The starting design was a 63-residue minibinder with three helices, modelled against a NERD domain-containing protein from a Chloroflexota bacterium.

Target sequence, possibly one domain of the protein: MITHHPSSPRHFGLRGLSPFGPDRLATALAHALDDRYHYVRHVLTPGAAPIDAVLVGPSGTWTFIHGRETGRFRRRNGHWYRWNPTTDSWIPWEAREVTAARLAGHRLELLLDRAALPAAVRACLCPARGADVSWEPDQRPGIDAPSSDALERFAATIDGDEVLAQAQVDRIVALLDPRQPVVRLATSPGR

Starting binder: MSDDKDVLELLEEVLKKSKNPEIKQKAIDILEKFLNADEEERQSIKNEALDVYDEYEEEKRKQ

Predicted structure:
């Protein structure tokens, strides 16, 4: 797996450097995936919060948002709940991180569609360490949410049938990482 | 219409079902504002969301 780091962002000061601590998702994906797969960190989109990471490869495109909330969360009957261990009960939860993960997926889909590229995107929330996000099979929230202890199992499900040609993967990567030296992309024969 | 919770669900319906990129972009922009808004700002954002939903419903009726 090829990992793309953002260059030093002039608009964000040290933010680009600080978010590059240990990335357990990137480690799990790198163990499972070969260099046909590209992992692009800190993807900028116009007028919106950055996408924490995007994975692009032969089997598709994924967006990732890192969760910060801890605890146990579930979707049931179309509603979100968090576990309250003090009362041994499920209480209402706004699920802001789930919505943020869905928005990241939708933003990338529109960006790809406007660029006339394959726009199918799978949105993921990566819950915080020790957090768990679950739902019944009929309560699908439109995202994946692999817990920190399931990252390797999740990564093993990524490679599959080819839905993107290598040229399409390369075009998506070029779009997501415009700060890469154009020389690398511009010197490619016949592209 | 519904309460505040249902307004957000209406925008997610727009994102899932609309084939118009401009309507989808408006829905995304409004949801982003809502995530970062305080209670006062959320009232104004609800009105924007209803306007986008009405635009989506009009487009849907033309099909």
């Amino acid at each position: 797996m090829i990992t793309h780091h953002p260059s030093s962002p002039r608009h964000f000061g040290l933010r680009g450097l600080s978010p590059f601590g240990p990335d357990r998702l990137a480690t799990a994906l790198a163990h499972a995936l070969d260099d046909r797969y590209h992992y692009v960190r800190h993807v900028l989109t116009p007028g919106a919060a950055p996408i924490d990471a995007v994975l692009v490869g032969p089997s598709g495109t994924w967006t990732f948002i890192h969760g910060r909330e801890t605890g146990r969360f579930r979707r049931r009957n179309g509603h979100w709940y968090r576990w309250n261990p003090t009362t041994d009960s499920w209480i209402p939860w706004e699920a802001r991180e789930v919505t943020a993960a869905r928005l990241a997926g939708h933003r990338l889909e529109l960006l790809l569609d406007r660029a006339a590229l394959p726009a199918a995107v799978r949105a993921c929330l990566c819950p915080a360490r020790g957090a768990d996000v679950s739902w019944e099979p009929d309560q699908r929230p439109g995202i994946d949410a692999p817990s920190s202890d399931a990252l390797e199992r999740f990564a093993a499900t990524i490679d599959g049938d080819e839905v993107l040609a290598q040229a399409q993967v390369d075009r998506i990567v070029a779009l997501l990482d415009p700060r890469q030296p154009v020389v690398r992309l511009a010197t490619s024969p016949g592209r | 219409m519904s309460d505040d919770k249902d307004v957000l669900e209406l925008l997610e319906e727009v994102l899932k079902k609309s084939k118009n990129p401009e309507i989808k972009q408006k829905a995304i922009d409004i949801l982003e504002k809502f995530l970062n808004a305080d209670e006062e700002e959320r009232q104004s954002i609800k009105n924007e969301a209803l306007d986008v939903y009405d635009e989506y419903e009009e487009e849907k009726r033309k099909q």

All structures and outcomes here were computed rather than measured, so every effect on binding should be read as a prediction.

The binder's second helix lay along a helical face of the target. Binder Ile28 sat in the middle, against target Leu103, His106, Arg107 and Leu110, with binder Leu31 and Leu35 extending the nonpolar strip. Around it, binder Glu12, Glu32 and Arg42 formed salt bridges with target Arg102, Arg107 and Glu94, respectively. Each round was compared with the parent sequence, meaning the best design up to that point.

## Round 1: E22R/K24E

E22R/K24E was predicted to be severely damaging. In the parent, binder Glu22 had grazed target Arg114, and binder Lys24 had rested on target Leu110. The variant could not be placed reliably. Repulsion between the new arginine and the target's Arg114 may have contributed, but the two charge reversals were not separated.

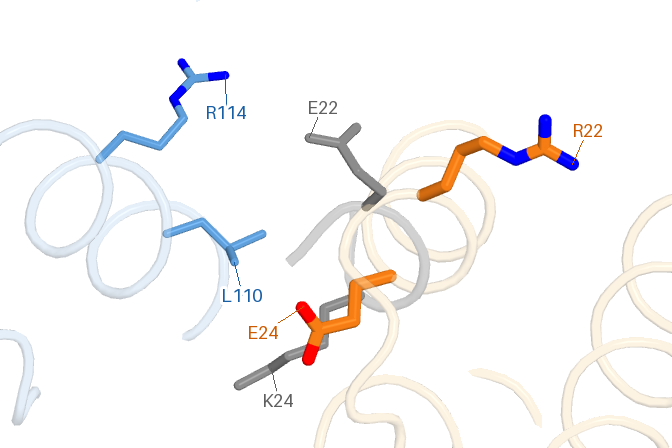
E22R/K24E beside target Leu110 and Arg114, with old side chains in gray, new ones in orange and target residues in blue. These views use one predicted model apiece and draw its polar contacts as dashes; the description keeps to bonds found in a majority of the models.

## Round 2: P21I/E22K

P21I/E22K was predicted to be tolerated, ranking about level with the parent sequence, which was kept. Binder Pro21 had only skimmed target Leu110, Asp113 and Arg114, whereas isoleucine settled against that leucine. Binder Lys24 lost its contact with the same residue, and binder Lys22 found no lasting partner. One packing contact may simply have replaced another.

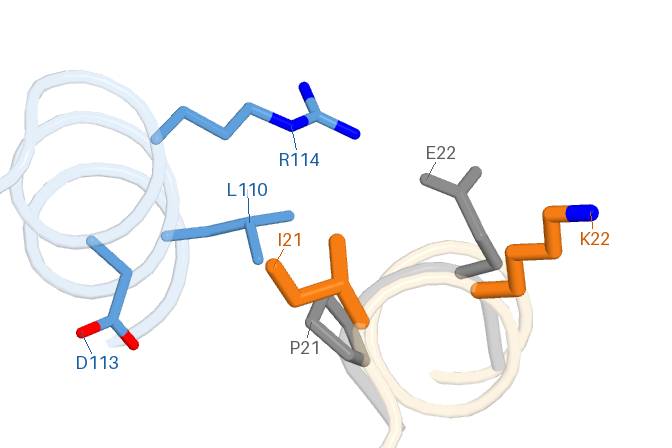
P21I/E22K with target Leu110, Asp113 and Arg114.

## Round 3: L15Q/I28Y

L15Q/I28Y brought a large predicted loss. Binder Leu15 had leaned on target His106, which also bordered the central binder Ile28. No trustworthy arrangement emerged for the variant. Glutamine offers less nonpolar surface than leucine, and tyrosine may have been too bulky for the isoleucine's place.

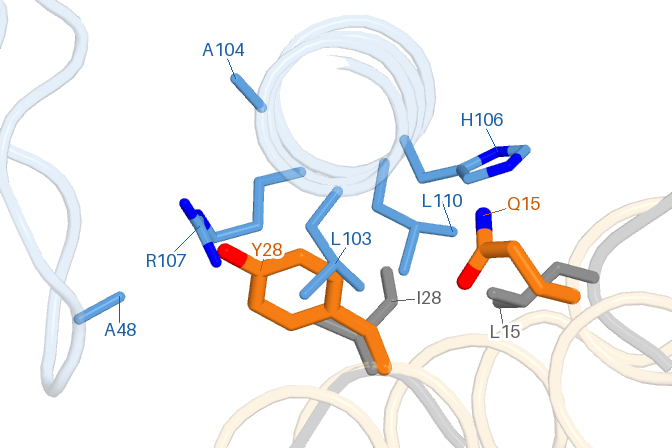
L15Q/I28Y laid onto the parent's pose, with target Ala48, Leu103, Ala104, His106, Arg107 and Leu110.

## Round 4: E12Y/E32W

With E12Y/E32W, predicted affinity was far lower. The two binder glutamates had paired with target Arg102 and Arg107, and neutral aromatic rings cannot form those salt bridges. The variant's position was uncertain, leaving open whether lost charge or added bulk mattered, and at which site.

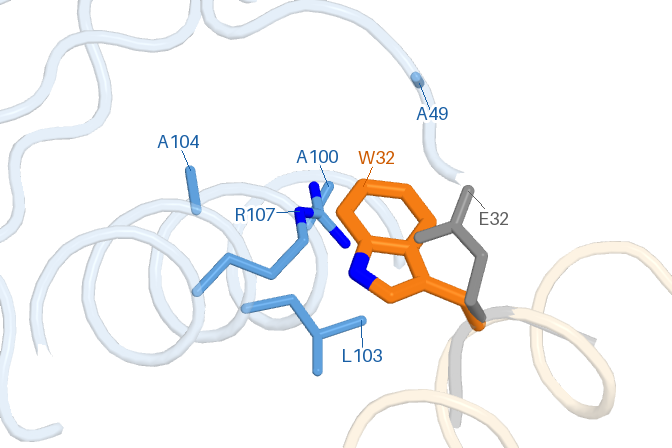
E32W overlaid on the parent's pose, near target Ala49, Ala100, Leu103, Ala104 and Arg107.

## Round 5: E22K/R42S

E22K/R42S ranked lower than the parent sequence. Arg42, on the binder's third helix, had bridged to target Glu94 while lying near the like-charged target Arg96. No dependable complex was obtained. Since E22K had been tolerated alongside P21I, loss of that bridge was a plausible cause, although the isoleucine could have masked a cost of the lysine.

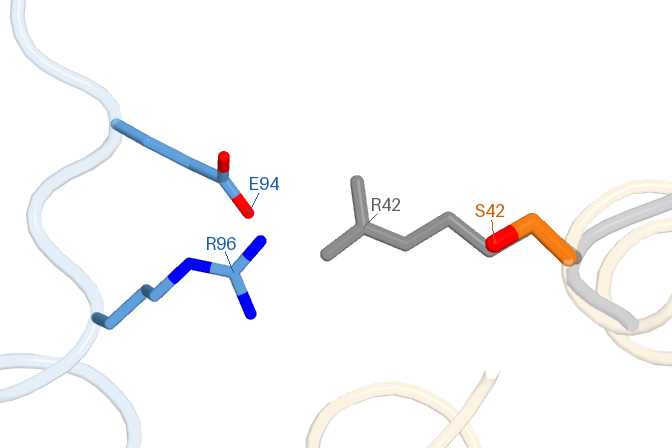
R42S superimposed on the parent's pose, with target Glu94 and Arg96.

## Round 6: L15H/E22W

The modelled interaction became much weaker with L15H/E22W. A polar ring replaced the binder leucine that had touched target His106, and a large neutral ring replaced the glutamate near target Arg114. Poorer nonpolar packing at binder position 15 was one possibility, but the placement was too doubtful to check it.

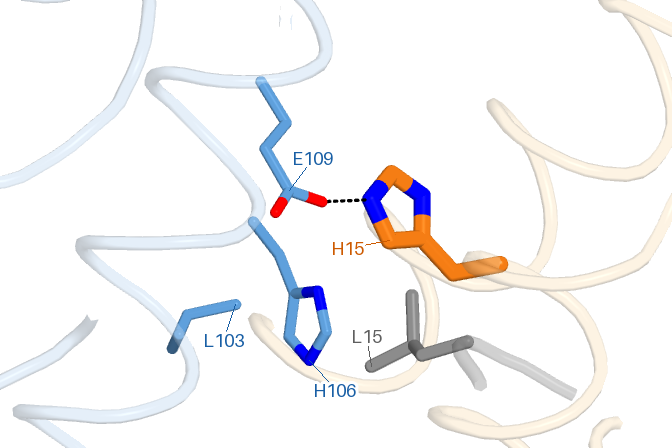
L15H with target Leu103, His106 and Glu109.

## Round 7: K24E/R42Y

K24E/R42Y ranked far below the parent sequence. Glutamate has a shorter hydrocarbon stem than the binder lysine that had lain on target Leu110, and tyrosine lacks the charge that had paired binder Arg42 with target Glu94. The edits may have loosened both ends of the interface, though no credible binding geometry was available to show it.

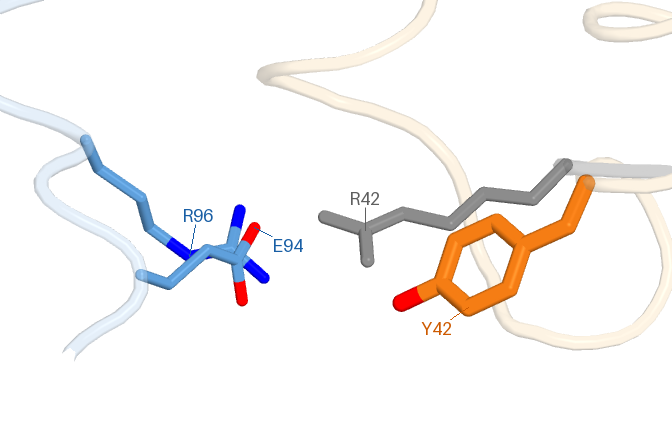
R42Y laid onto the parent's pose, beside target Glu94 and Arg96.

## Round 8: Q25K/D29K

A large predicted loss followed Q25K/D29K. Binder Gln25 had touched target Leu110 and hydrogen-bonded to target Arg114, while binder Asp29 had no consistent partner. The new contacts could not be established. Lysine cannot accept a hydrogen bond as glutamine can, and the added positive charge probably suited this arginine-rich stretch of the target poorly.

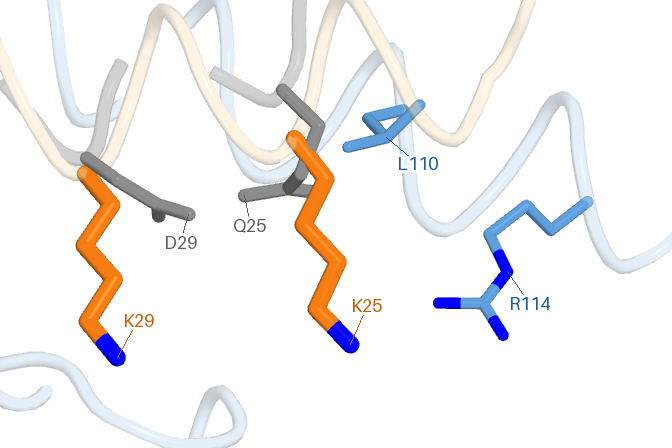
Q25K/D29K with target Leu110 and Arg114.

## Round 9: E12N/E22L

E12N/E22L was predicted to be strongly damaging. It removed the binder acids near target Arg102 and Arg114, and left no well-defined complex. Asparagine is short and neutral, so it may have given up the salt bridge at binder position 12 while offering little packing in return. The leucine's share of the loss was unknown.

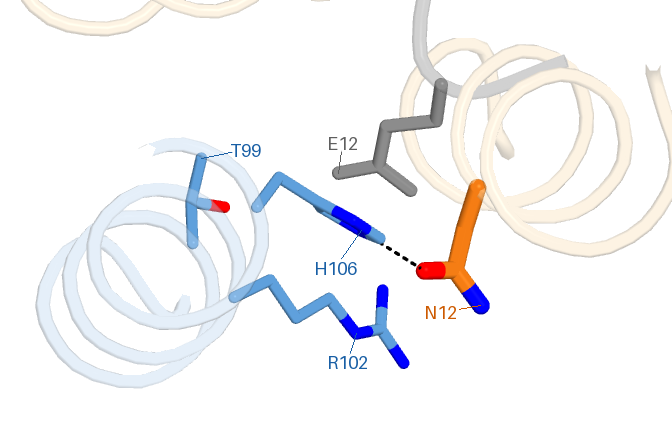
E12N among target Thr99, Arg102 and His106.

## Round 10: L15T/R42H

Predicted affinity was much lower for L15T/R42H. Both replacements were shorter than the binder residues that had reached target His106 and Glu94, and histidine is mostly uncharged at neutral pH. Lost packing and a lost salt bridge were reasonable guesses, as the variant's orientation remained unresolved.

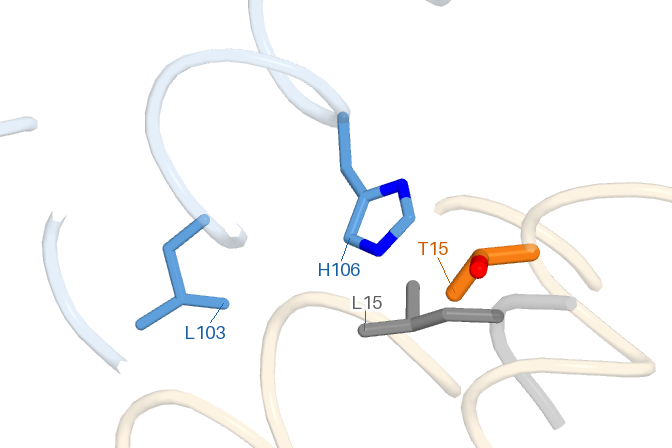
L15T beside target Leu103 and His106.

## Round 11: E22F/I28L

E22F/I28L weakened the modelled interaction, and the starting design remained the parent sequence. Leucine kept binder position 28 nonpolar but moved the side chain's branch point, which may have spoiled the fit between target Leu103 and Leu110. Phenylalanine also removed the acid near target Arg114. Without a reliable structure, neither explanation could be preferred.

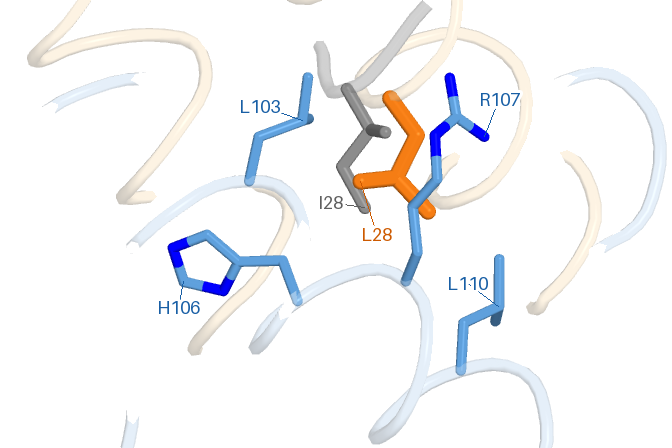
I28L with target Leu103, His106, Arg107 and Leu110.

## Round 12: P21K/E22D

P21K/E22D was predicted to be advantageous, and both edits entered the parent sequence. Where proline had made only glancing contact, binder Lys21 lay against target Leu110, Asp113 and Arg114, forming a salt bridge with the aspartate and a backbone hydrogen bond with the arginine. Binder Asp22 made the salt bridge to target Arg114 that the longer glutamate had not. Elsewhere, binder Glu12 gained packing against target His106.

The adjacent positive and negative side chains appeared to complement the target's own charge pair, though neither edit was tested alone.

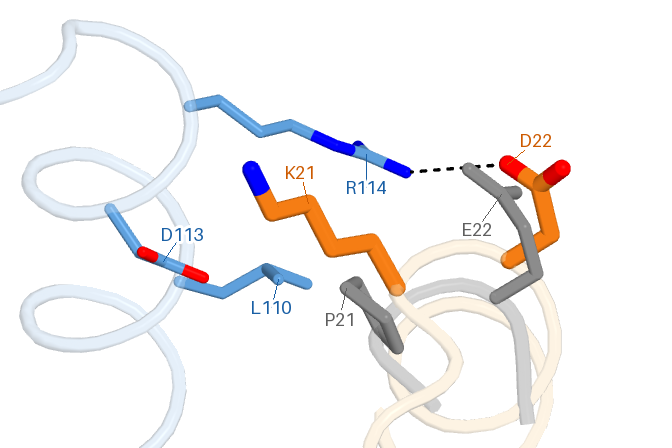
P21K/E22D with target Leu110, Asp113 and Arg114.

## Round 13: E12Y/I28D

E12Y/I28D ranked lower than the new parent sequence. Binder Tyr12 still touched target Arg102 but lacked the glutamate's salt bridge to it and its contacts with target His106. Binder Asp28 traded the isoleucine's broad packing for a salt bridge with target Arg107.

The binder shifted: its Glu9 reached target Arg75, Trp80 and Arg102, while its Lys21 left target Leu110 and Asp113. The new polar contacts apparently did not make up for those lost.

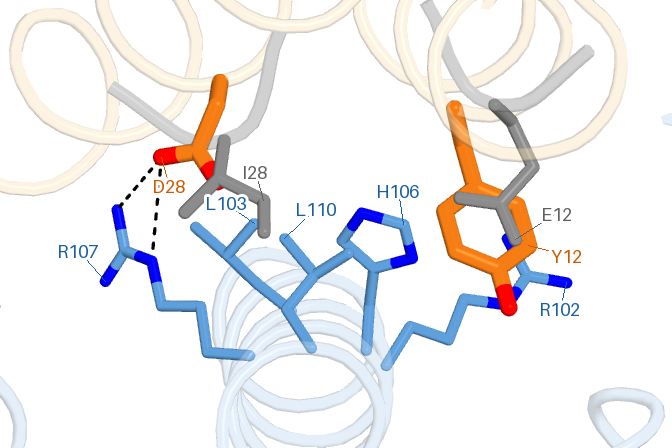
E12Y/I28D with target Arg102, Leu103, His106, Arg107 and Leu110.

## Round 14: E12L/L35E

E12L/L35E produced a steep predicted loss. Binder Leu35 had covered target Thr99 and Ala100 and made a backbone hydrogen bond with target Arg96. A carboxylate probably suited that small, uncharged patch poorly, and leucine at binder position 12 could not keep the polar bonds to target Arg102 and His106. The variant had no convincing placement.

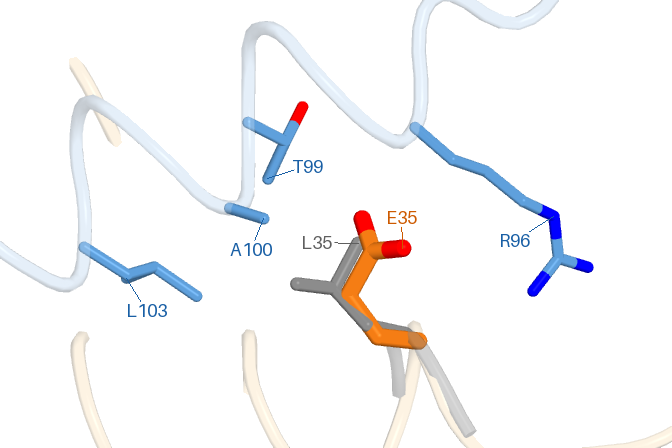
L35E near target Arg96, Thr99, Ala100 and Leu103.

## Round 15: Q25Y/L35W

Q25Y/L35W made the modelled interaction far weaker. Large rings replaced the binder glutamine bonded to target Arg114 and the binder leucine seated on target Thr99 and Ala100. Their bulk may have held the second helix away from the target, but the structure was too uncertain to tell.

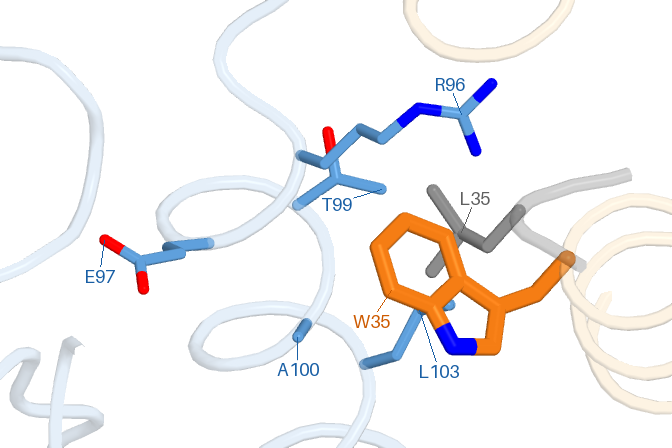
L35W with target Arg96, Glu97, Thr99, Ala100 and Leu103.

## Round 16: K24F/L31Y

K24F/L31Y was predicted to be damaging. Binder Lys24 and Leu31 had rested on target Leu110 and Leu103, respectively. The variant adopted a different pose in which neither ring held a contact, suggesting that the original arrangement did not easily accommodate one or both.

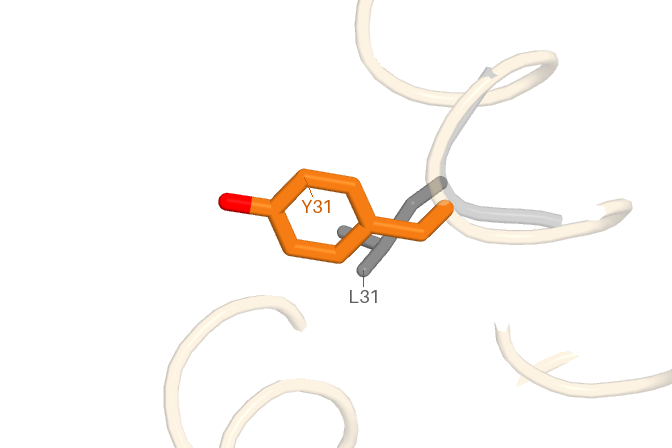
L31Y, with the parent binder laid onto the variant's pose.

## Round 17: I28E/L35S

Predicted affinity was essentially unchanged by I28E/L35S, and the parent sequence was retained. Binder Ile28 and Leu35 had supplied much of the nonpolar contact, yet neither replacement engaged the target consistently, and the binder sat differently. These contacts did not explain the even ranking, which gave no evidence that the original interface accepted polar residues here.

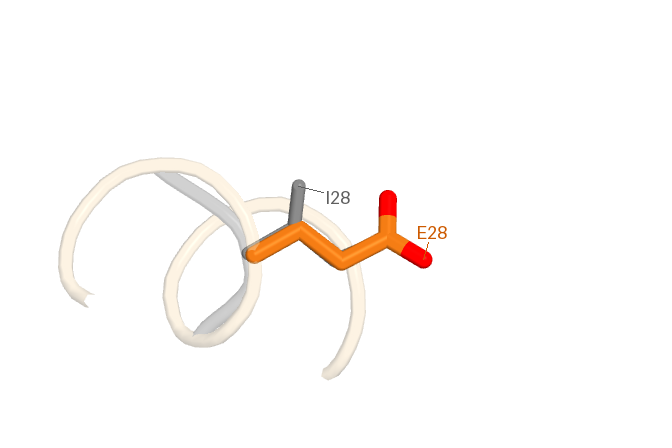
I28E, with the parent binder superimposed on the variant's pose.

## Round 18: K5E/E12F

K5E/E12F gave a large predicted gain, and both edits were kept. Binder Lys5 had simply rested against target His79. Glutamate preserved that contact and added hydrogen bonds to the histidine and to the backbone of target Trp80. Binder Phe12 gave up the former glutamate's polar bonds but spread across target Thr99, Arg102 and His106, where flat arginine and histidine groups could suit an aromatic ring.

Binder Glu9 gained salt bridges with target Arg75 and Arg102, while binder Lys21 lost its backbone hydrogen bond to target Arg114. The first helix thus seemed to gain packing while still supplying an acid for the target's Arg102. The credit could not be divided between the edits.

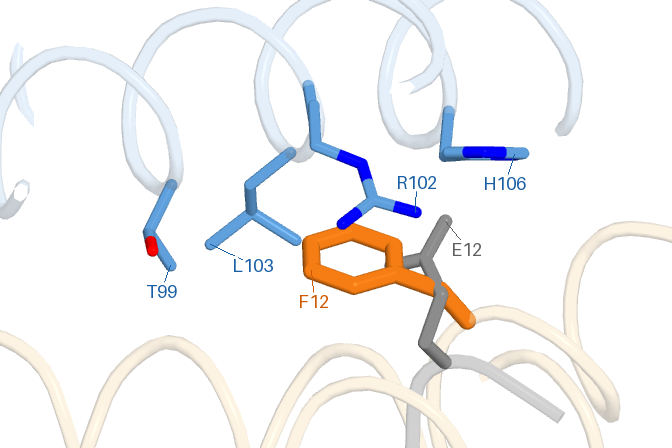
E12F with target Thr99, Arg102, Leu103 and His106.

## The resulting design

The best design overall carried K5E/E12F/P21K/E22D. It ranked far higher than the start, and its interface was predicted with confidence.

Final binder: MSDDEDVLELLFEVLKKSKNKDIKQKAIDILEKFLNADEEERQSIKNEALDVYDEYEEEKRKQ

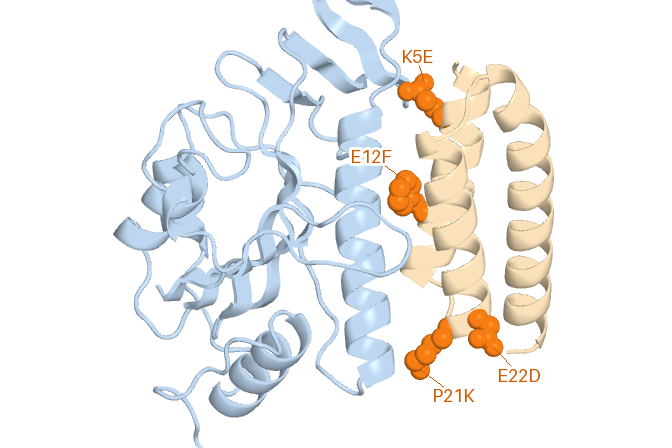
The final complex, with the target in pale blue, the binder in pale orange and side chains that differ from the start as orange spheres.

The predictions favored an aliphatic strip on the binder's second helix, with Ile28, Leu31 and Leu35 covering the target face from Thr99 to Leu110. Binder Leu15 and Phe12 extended that packing around target His106, and binder Lys24 and Gln25 did so at target Leu110. Because edits came in pairs, preferences at single positions remained inferences.

Around this center, the models favored polar residues matched to their neighbors. Binder acids at positions 9, 22 and 32 met the target's arginines, binder Glu5 bonded to target His79 and Trp80, and binder Gln25 bonded to target Arg114. Positive charge fitted where the target offered an acid, with binder Lys21 at target Asp113 and binder Arg42 at target Glu94.

The predictions disfavored pairs of edits that put aromatic rings at binder positions 22, 24, 25, 28, 31, 32 or 35, made position 15 polar, placed lysines at 25 and 29, put glutamate at 24, or removed Arg42. Acids in the aliphatic strip came with either a lower rank or a different pose. Giving up a salt bridge was favored only when packing broadened and another binder acid took over the target's arginine.